# Designing an antibody against a Clostridium ABM domain

Our target was an ABM domain-containing protein from Clostridium. The site spanned a helical surface rich in lysines, the neighbouring strands and a connecting loop.

Here is the target sequence: MIIITAKSIVKQDKIDEFINLAKELVKKSVKESGCISYNLYQDINYENMFTFIEEWESKKAIKSHNDSDHFKTIVPELEKLREKSADINLYKKI

We began with this antibody Fv: VH: QVQLKESGPGLVAPSQSLSITCTVSGFSITSYFIHWVRQPPGKGLEWLGVIWFDEDKDYNSALMSRLSINRDNSKSQVFLKLNSLQTDDTAIYYCARLAFYLSPEKIYWGQGTLVTVSA VL: DIQMTQSPASLSASVGETVTITCRASENIAFFLAWYQHKQGKSPQLLVYNTYRLKEGVPSRFSGSGSGTQFSLKINSLQPEDFGSYYCQHQSFDSMTFGGGTKLEIK

Predicted complex (target, then binder):
């Protein structure tokens, strides 16, 4: 099991657009084989800060996710709405 | 501070094996991807392979029959081995640390080490 | 395997000129394309990632564009330090595939 966190700082005037696109990504990603969970969270203190928290069964499942049409279509649009590229970290259970 | 340094044999004969060590400091090799890249004289950059944070490996398909990557966590070292050397394996060899391909701006490179394959 | 086809292979230009280098991917790579500068005796240097994001410290005269299978690096108002080799690179989960390179030489 691999956990991915992807933290975004969203342009202040693009928050609603970001949420709408990100929810579509969540909806499609949870249907993928090997996706244990895939959720979007908003920072309690900073309305323009969001984190995807994703749980994947395997590295192969993550590779399939990255190769998917919804990832290749939606993620570039999310990038345009961010102040900078997402801060992405990978975790394993210890 | 994050550092990577390659050390290799300098000169190796054809048909022998090449071993290069990437020694790192300032981070744990169990938390990153370590890539190997080479540049033959007068040619472009060629990706060789990667060892993952969990020791899984992926290799350039053209070289995978001759190539292996391993590590020693206690020594903070990653090893590149290339068997059955040919003269066109002469190159500057680099190791590089990458956290994740979607956020490559924090990539760190070693200085490179020249390996010459010659009789 | 994804193939990255870079053109031109070599380019001569004068200081102050604007140049464009192109890169074509054999399949859709979305925006996951980086540009590197590599000078003799130095390690490869990341310039642009995610197609258009400049790495911190890279001058604004560099810009990247494109999507899908077609990408470009533009260098406005060339400076003496810009001469060297340039590579596109597919940002992939399990590899770092480079284009064949473009050698940019002073005219």
């Amino acid at each position: 099991m691999i956990i991915i966190t992807a933290k975004s700082i969203v342009k202040q005037d693009k928050i609603d657009e970001f949420i709408n696109l990100a929810k579509e990504l969540v909806k499609k990603s949870v249907k993928e084989s090997g996706c244990i969970s895939y959720n979007l969270y908003q920072d309690i203190n900073y309305e323009n800060m969001f984190t995807f928290i994703e749980e994947w069964e395997s590295k192969k499942a993550i590779k399939s996710h990255n190769d998917s049409d919804h990832f290749k279509t939606i993620v570039p649009e999310l990038e345009k709405l961010r102040e900078k590229s997402a801060d992405i970290n990978l975790y394993k259970k210890i | 501070q994050v550092q990577l340094k390659e050390s290799g044999p300098g000169l190796v004969a054809p048909s022998q094996s090449l071993s290069i060590t990437c020694t790192v400091s300032g981070f744990s090799i169990t938390s990153y991807f370590i890539h190997w890249v080479r540049q033959p004289p007068g040619k472009g950059l060629e990706w060789l392979g990667v060892i993952w944070f969990d020791e899984d490996k992926d290799y350039n398909s053209a070289l995978m029959s001759r190539l292996s990557i391993n590590r020693d966590n206690s020594k903070s070292q990653v090893f590149l081995k290339l068997n059955s050397l040919q003269t066109d394996d002469t190159a500057i060899y680099y190791c590089a640390r990458l956290a994740f391909y979607l956020s490559p701006e924090k990539i760190y490179w070693g200085q490179g080490t020249l390996v010459t394959v010659s009789a | 395997d994804i193939q990255m086809t870079q053109s031109p292979a070599s380019l001569s230009a004068s200081v102050g000129e604007t140049v464009t280098i192109t890169c074509r991917a054999s399949e859709n790579i979305a925006f996951f394309l980086a540009w590197y500068q590599h000078k003799q005796g130095k390690s490869p240097q990341l310039l642009v990632y995610n197609t258009y994001r400049l790495k911190e410290g890279v001058p604004s005269r560099f810009s990247g564009s494109g999507s899908g299978t077609q990408f470009s690096l533009k260098i406005n108002s060339l400076q003496p330090e810009d001469f060297g080799s340039y590579y596109c690179q597919h940002q992939s989960f399990d590899s770092m595939t480079f284009g064949g390179g473009t050698k940019l030489e002073i005219k």

Every structure and binding outcome here was predicted by computer, and none was measured. H: and L: mark the antibody's heavy and light chains, target residues have no prefix, and numbering is sequential along each chain. Each mutant was made from, and compared with, the best design so far, which I'll call the baseline.

## The helical surface

H:W52L + L:F31W is worth a look, because it was predicted to impair binding severely. In CDR-H2, leucine still lay against K59, as tryptophan had. In CDR-L1, the new tryptophan kept phenylalanine's contacts with V75 and P76 but lost E79. Either less surface against the lysine or an awkward fit on the helix might have been responsible.

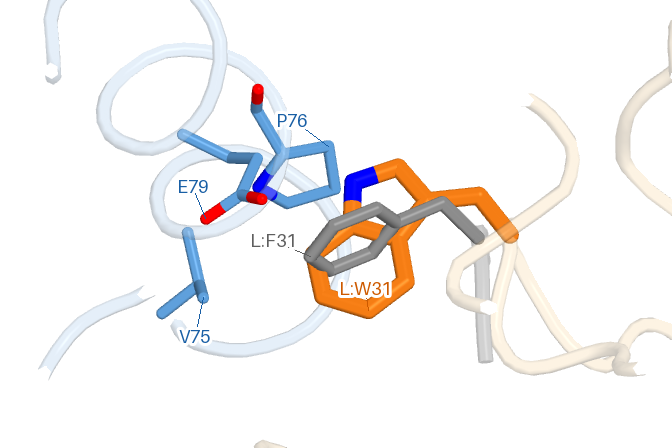
L:F31W beside V75, P76 and E79, with the old side chain gray, the new one orange and target residues blue. These views use one predicted model apiece and draw its polar contacts as dashes; the text follows the consensus of the predictions, so the two can differ.

For H:D54Y + L:A30Y + L:F31Y + L:D94Y, predicted binding was much lower. The tyrosines found new partners, including I2, K92 and D67. But the replaced aspartates, in CDR-H2 and CDR-L3, had formed salt bridges with K59 and K63, and CDR-L1 also let go of F71 and V75. A new bridge from H:D58 to K63 apparently could not compensate.

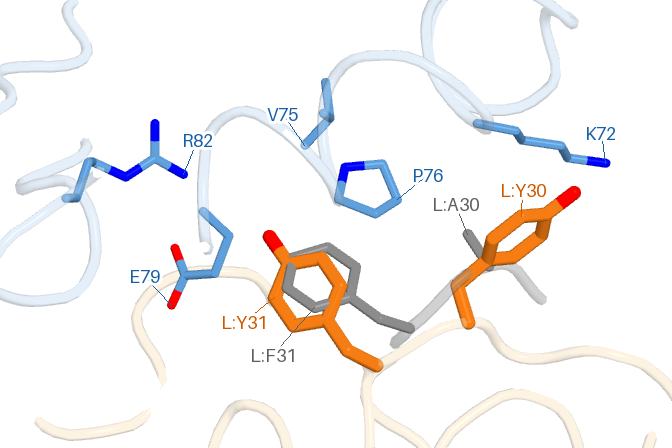
L:F31Y and L:A30Y with target residues K72, V75, P76 and E79.

The binder with L:A30W + L:F31T was expected to bind far less avidly than the baseline. Tryptophan reached beyond alanine's partner, K72, to P76, while threonine only grazed the patch that phenylalanine had covered. Nearby, L:N28 lost its backbone hydrogen bond to K72 and L:F32 left F71, suggesting that redistributing bulk had unsettled the loop.

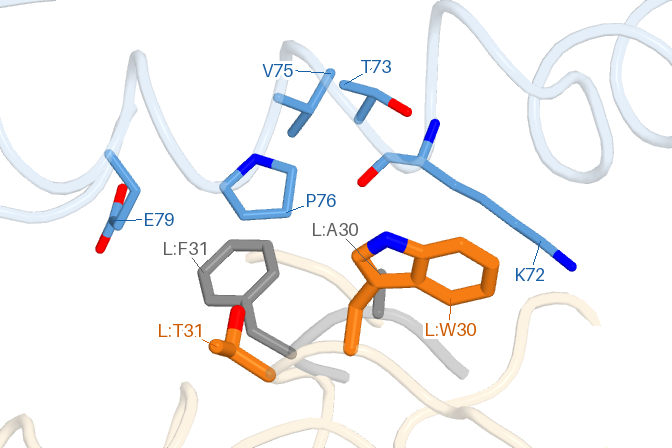
L:A30W and L:F31T near target residues K72, V75, P76 and E79.

## The connecting loop and the strands

L:N28T + L:F31W + L:Y49R + L:Y52F deserves a look, because it weakened modelled binding. The CDR-L1 mutations preserved their contacts, framework residue L:R49 hydrogen-bonded to S85, and L:F52 in CDR-L2 settled against E79. The cost may have arisen in CDR-H3, where H:L102 left I88, H:S103 lost its hydrogen bond to the A86 backbone, and H:E105 approached the similarly negative D87.

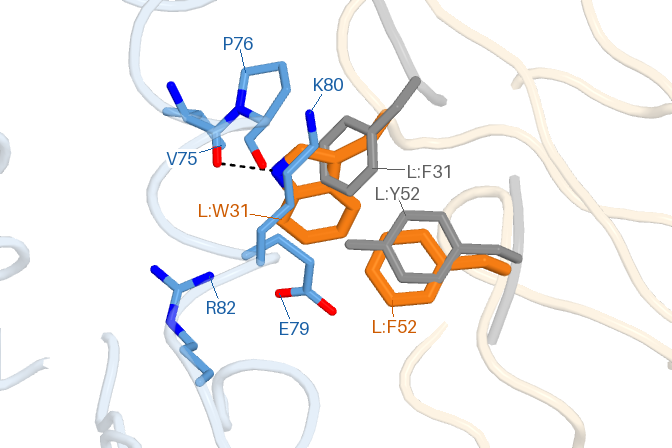
L:F31W and L:Y52F with target residues V75, P76, E79 and K80.

For H:D54N + H:Y101F + H:L102N + L:R53K, computed binding was lower. Consider that CDR-L2 arginine: its branched tip had hydrogen-bonded to the backbones of E79, R82 and E83. Lysine kept the salt bridge to E79 but none of those bonds. The heavy chain also lost its salt bridges to K59, a hydrogen bond to N66 and some packing against I88, so we cannot blame one mutation.

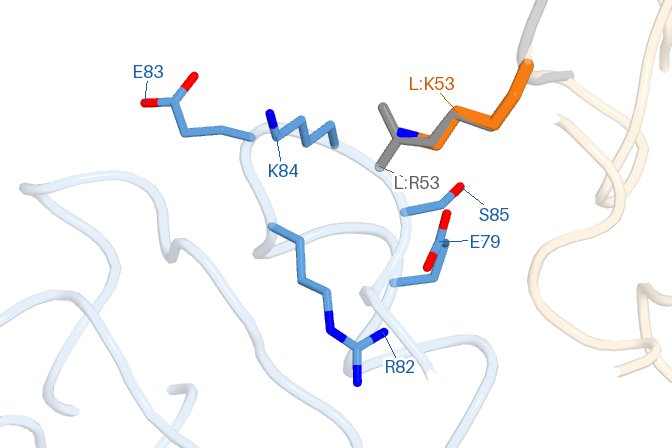
L:R53K beside target residues E79, R82, E83 and K84.

With H:L102Y + L:A30V + L:R53I + L:D94S, the antibody was predicted to bind much less avidly than the baseline. Tyrosine maintained the contact with I88, and valine added one with P76. Isoleucine, however, had no polar group to continue the arginine's network, and serine gave up the salt bridge to K63. Those polar losses probably outweighed the extra packing.

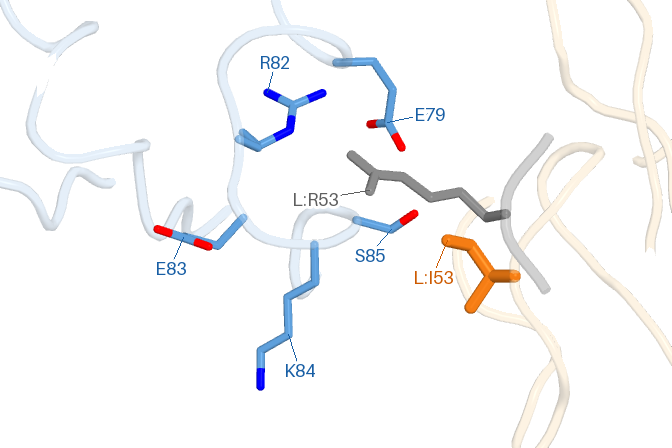
L:R53I with target residues E79, R82, E83, K84 and S85.

H:L102D + L:Y49W merits attention, because it reduced predicted binding. Tryptophan rested against S85, which tyrosine had only brushed. In CDR-H3, aspartate found no lasting partner where leucine had touched I88, and its neighbours H:F100 and H:S103 lost I88 and A86, respectively. A charge was probably a poor match for this hydrophobic part of the strand.

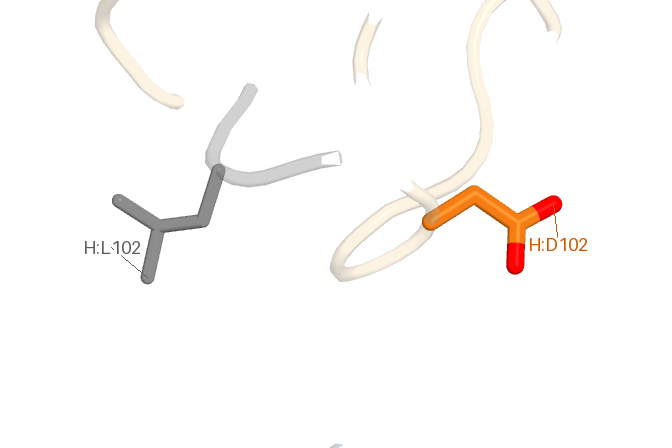
H:L102D, with the old binder laid onto the new pose and no target residue near enough to draw.

For H:F53W + H:F100Y, predicted binding was higher, and this mutant became the baseline. In CDR-H2, the larger tryptophan retained L90 and also reached K59. In CDR-H3, tyrosine kept the ring against I88 and L90 while adding a hydrogen bond to N66. Extending aromatic residues without sacrificing their old contacts may have helped, although neither mutation was tested alone.

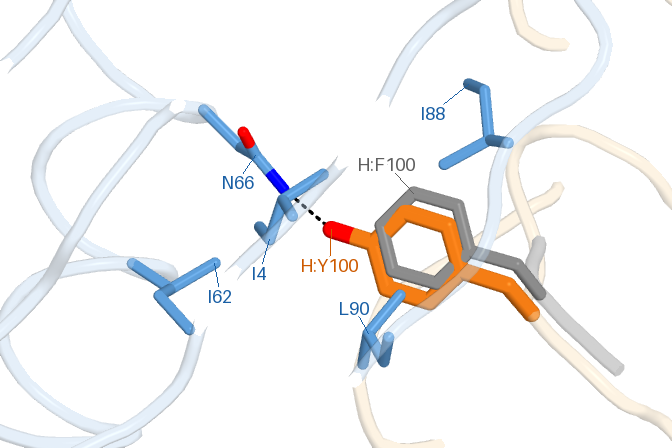
H:F100Y among target residues I4, I62, N66, I88 and L90.

The binder with H:S103M + L:R53Y was expected to bind far less avidly than this new baseline. Methionine traded serine's hydrogen bond to A86 for packing along D87 and I88. Tyrosine merely leaned on E79, without the arginine's salt bridge or backbone bonds, and L:N50 lost its hydrogen bond to S85. I suspect that the loosened hold on the target loop mattered most.

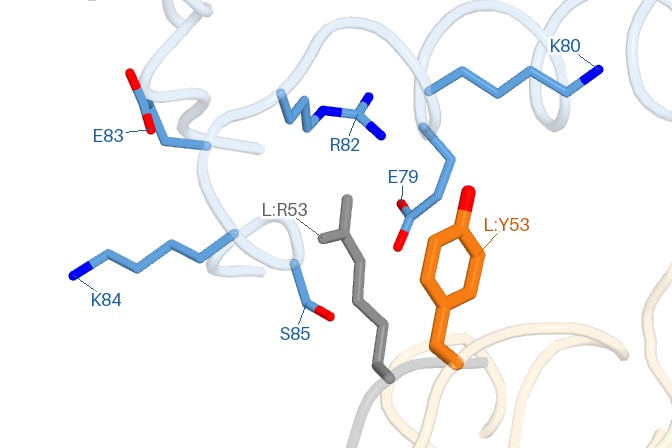
L:R53Y near target residues E79, R82, E83, K84 and S85.

## Around K59 and K63, and across the site

H:Y101F + L:F93L is worth examining, because it left modelled binding about the same. Phenylalanine touched N66 in place of hydrogen-bonding to it, and leucine in CDR-L3 kept I62 and K63 while losing K59. Notice that the contacts from H:W53 to K59 and from H:Y100 to N66 also vanished, so they may not fully explain the earlier gain. The baseline stayed as it was.

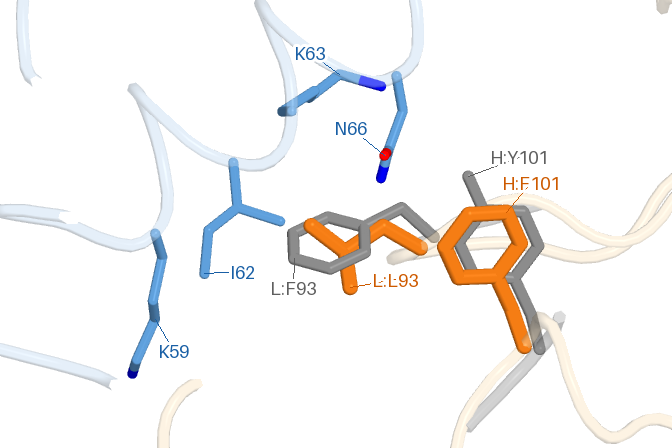
L:F93L and H:Y101F with target residues K59, I62, K63 and N66.

For L:R53N + L:D94Y, computed binding was much lower. Asparagine hydrogen-bonded to E79 and S85 but did not reproduce the arginine's backbone network. Tyrosine lay against K63, where aspartate had paired with the charge. Two salt bridges were gone, and neutral contacts seemed to be poor substitutes.

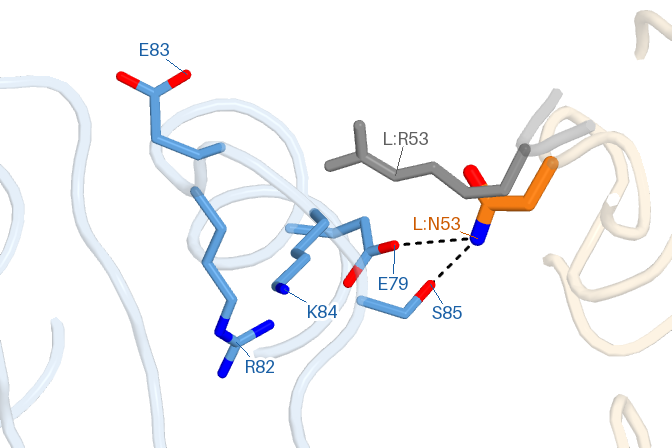
L:R53N beside target residues E79, R82, E83 and S85.

With H:D56N + L:F93E, the antibody was predicted to bind far less avidly than the baseline. In CDR-H2, both H:54 and H:56 lost their salt bridges to K59, although H:D58 gained one. Glutamate paired with K63, but it abandoned the ring's packing against K59 and I62 and sat close to D67. Repulsion from that acidic neighbour may have offset the new charge pair.

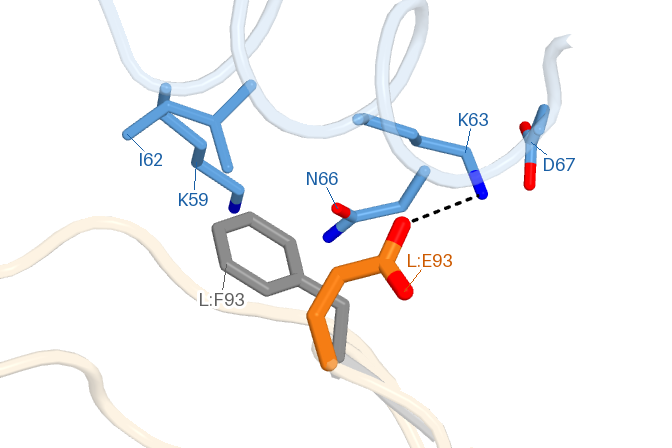
L:F93E among target residues K59, I62, K63 and D67.

H:W53F + H:S103P deserves a moment, because it impaired predicted binding. Returning to phenylalanine kept L90 but gave up K59. Proline lost serine's bond to the A86 backbone and offered no stable contact in exchange, while H:Y100 slipped off I88. Proline's constrained backbone might have distorted CDR-H3, though the reversion could also have contributed.

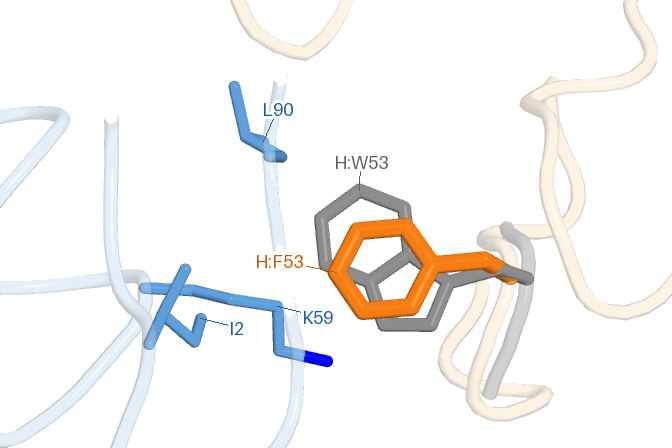
H:W53F with target residues I2, K59 and L90.

For H:W52F + H:D56E + H:S103M + L:F31I, predicted binding was higher, and all four mutations entered the baseline. Phenylalanine kept a ring against K59, and the longer glutamate added packing there while preserving the salt bridge. Methionine again exchanged the A86 bond for D87 and I88. Isoleucine held P76 and E79 but released V75.

Credit cannot go to any one mutation. Still, methionine was evidently compatible with a gain, which pointed toward the loss of L:R53 as the trouble in its earlier pairing.

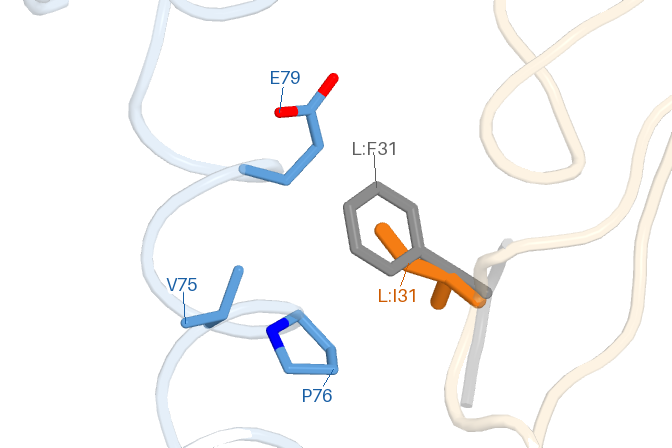
L:F31I beside target residues V75, P76 and E79.

The binder with H:Y100R + L:F93H was expected to bind much less avidly than that baseline. Arginine kept I88 and hydrogen-bonded to N89, but lost tyrosine's links to L90 and N66. Histidine touched K63 instead of K59 and I62. Both mutations replaced a largely hydrophobic ring with something more polar, which probably suited these patches poorly.

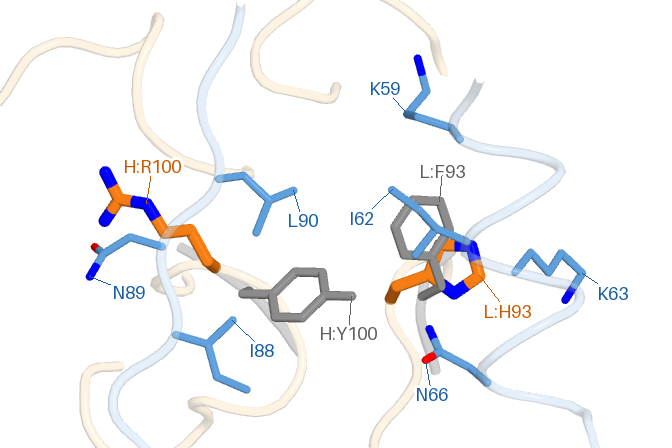
H:Y100R and L:F93H with target residues K59, I62, K63, N66, I88, N89 and L90.

## The whole interface

The best design carried H:W52F + H:F53W + H:D56E + H:F100Y + H:S103M + L:F31I. Its predicted binding was far better than that of the starting antibody, and its interface was modelled with confidence.

Here is its sequence: VH: QVQLKESGPGLVAPSQSLSITCTVSGFSITSYFIHWVRQPPGKGLEWLGVIFWDEEKDYNSALMSRLSINRDNSKSQVFLKLNSLQTDDTAIYYCARLAYYLMPEKIYWGQGTLVTVSA VL: DIQMTQSPASLSASVGETVTITCRASENIAIFLAWYQHKQGKSPQLLVYNTYRLKEGVPSRFSGSGSGTQFSLKINSLQPEDFGSYYCQHQSFDSMTFGGGTKLEIK

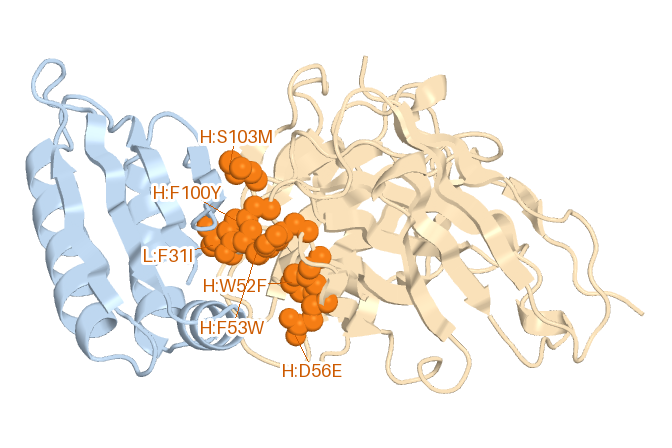
The final complex, with the target pale blue, the binder pale orange and side chains that differ from the start as orange spheres.

So what does this target want? Because mutations always came in groups, these preferences are inferences. The predictions favoured arginine at L:53, pairing with E79 and bonding to the adjacent backbone; every mutant that replaced it fared worse. They also favoured acidic side chains at H:54 and H:56 facing K59, and at L:94 facing K63.

Over the strands, they favoured tryptophan at H:53, tyrosine at H:100, leucine at H:102 and methionine at H:103, together covering I88 and L90. On the helical side, they favoured an aromatic ring at H:52, a small residue at L:30, and hydrophobic side chains such as isoleucine at L:31 and phenylalanine or leucine at L:93.

The predictions argued against crowding CDR-L1 with larger rings, putting polar or charged residues at H:102 or L:93, placing arginine at H:100, and trading salt bridges for extra packing.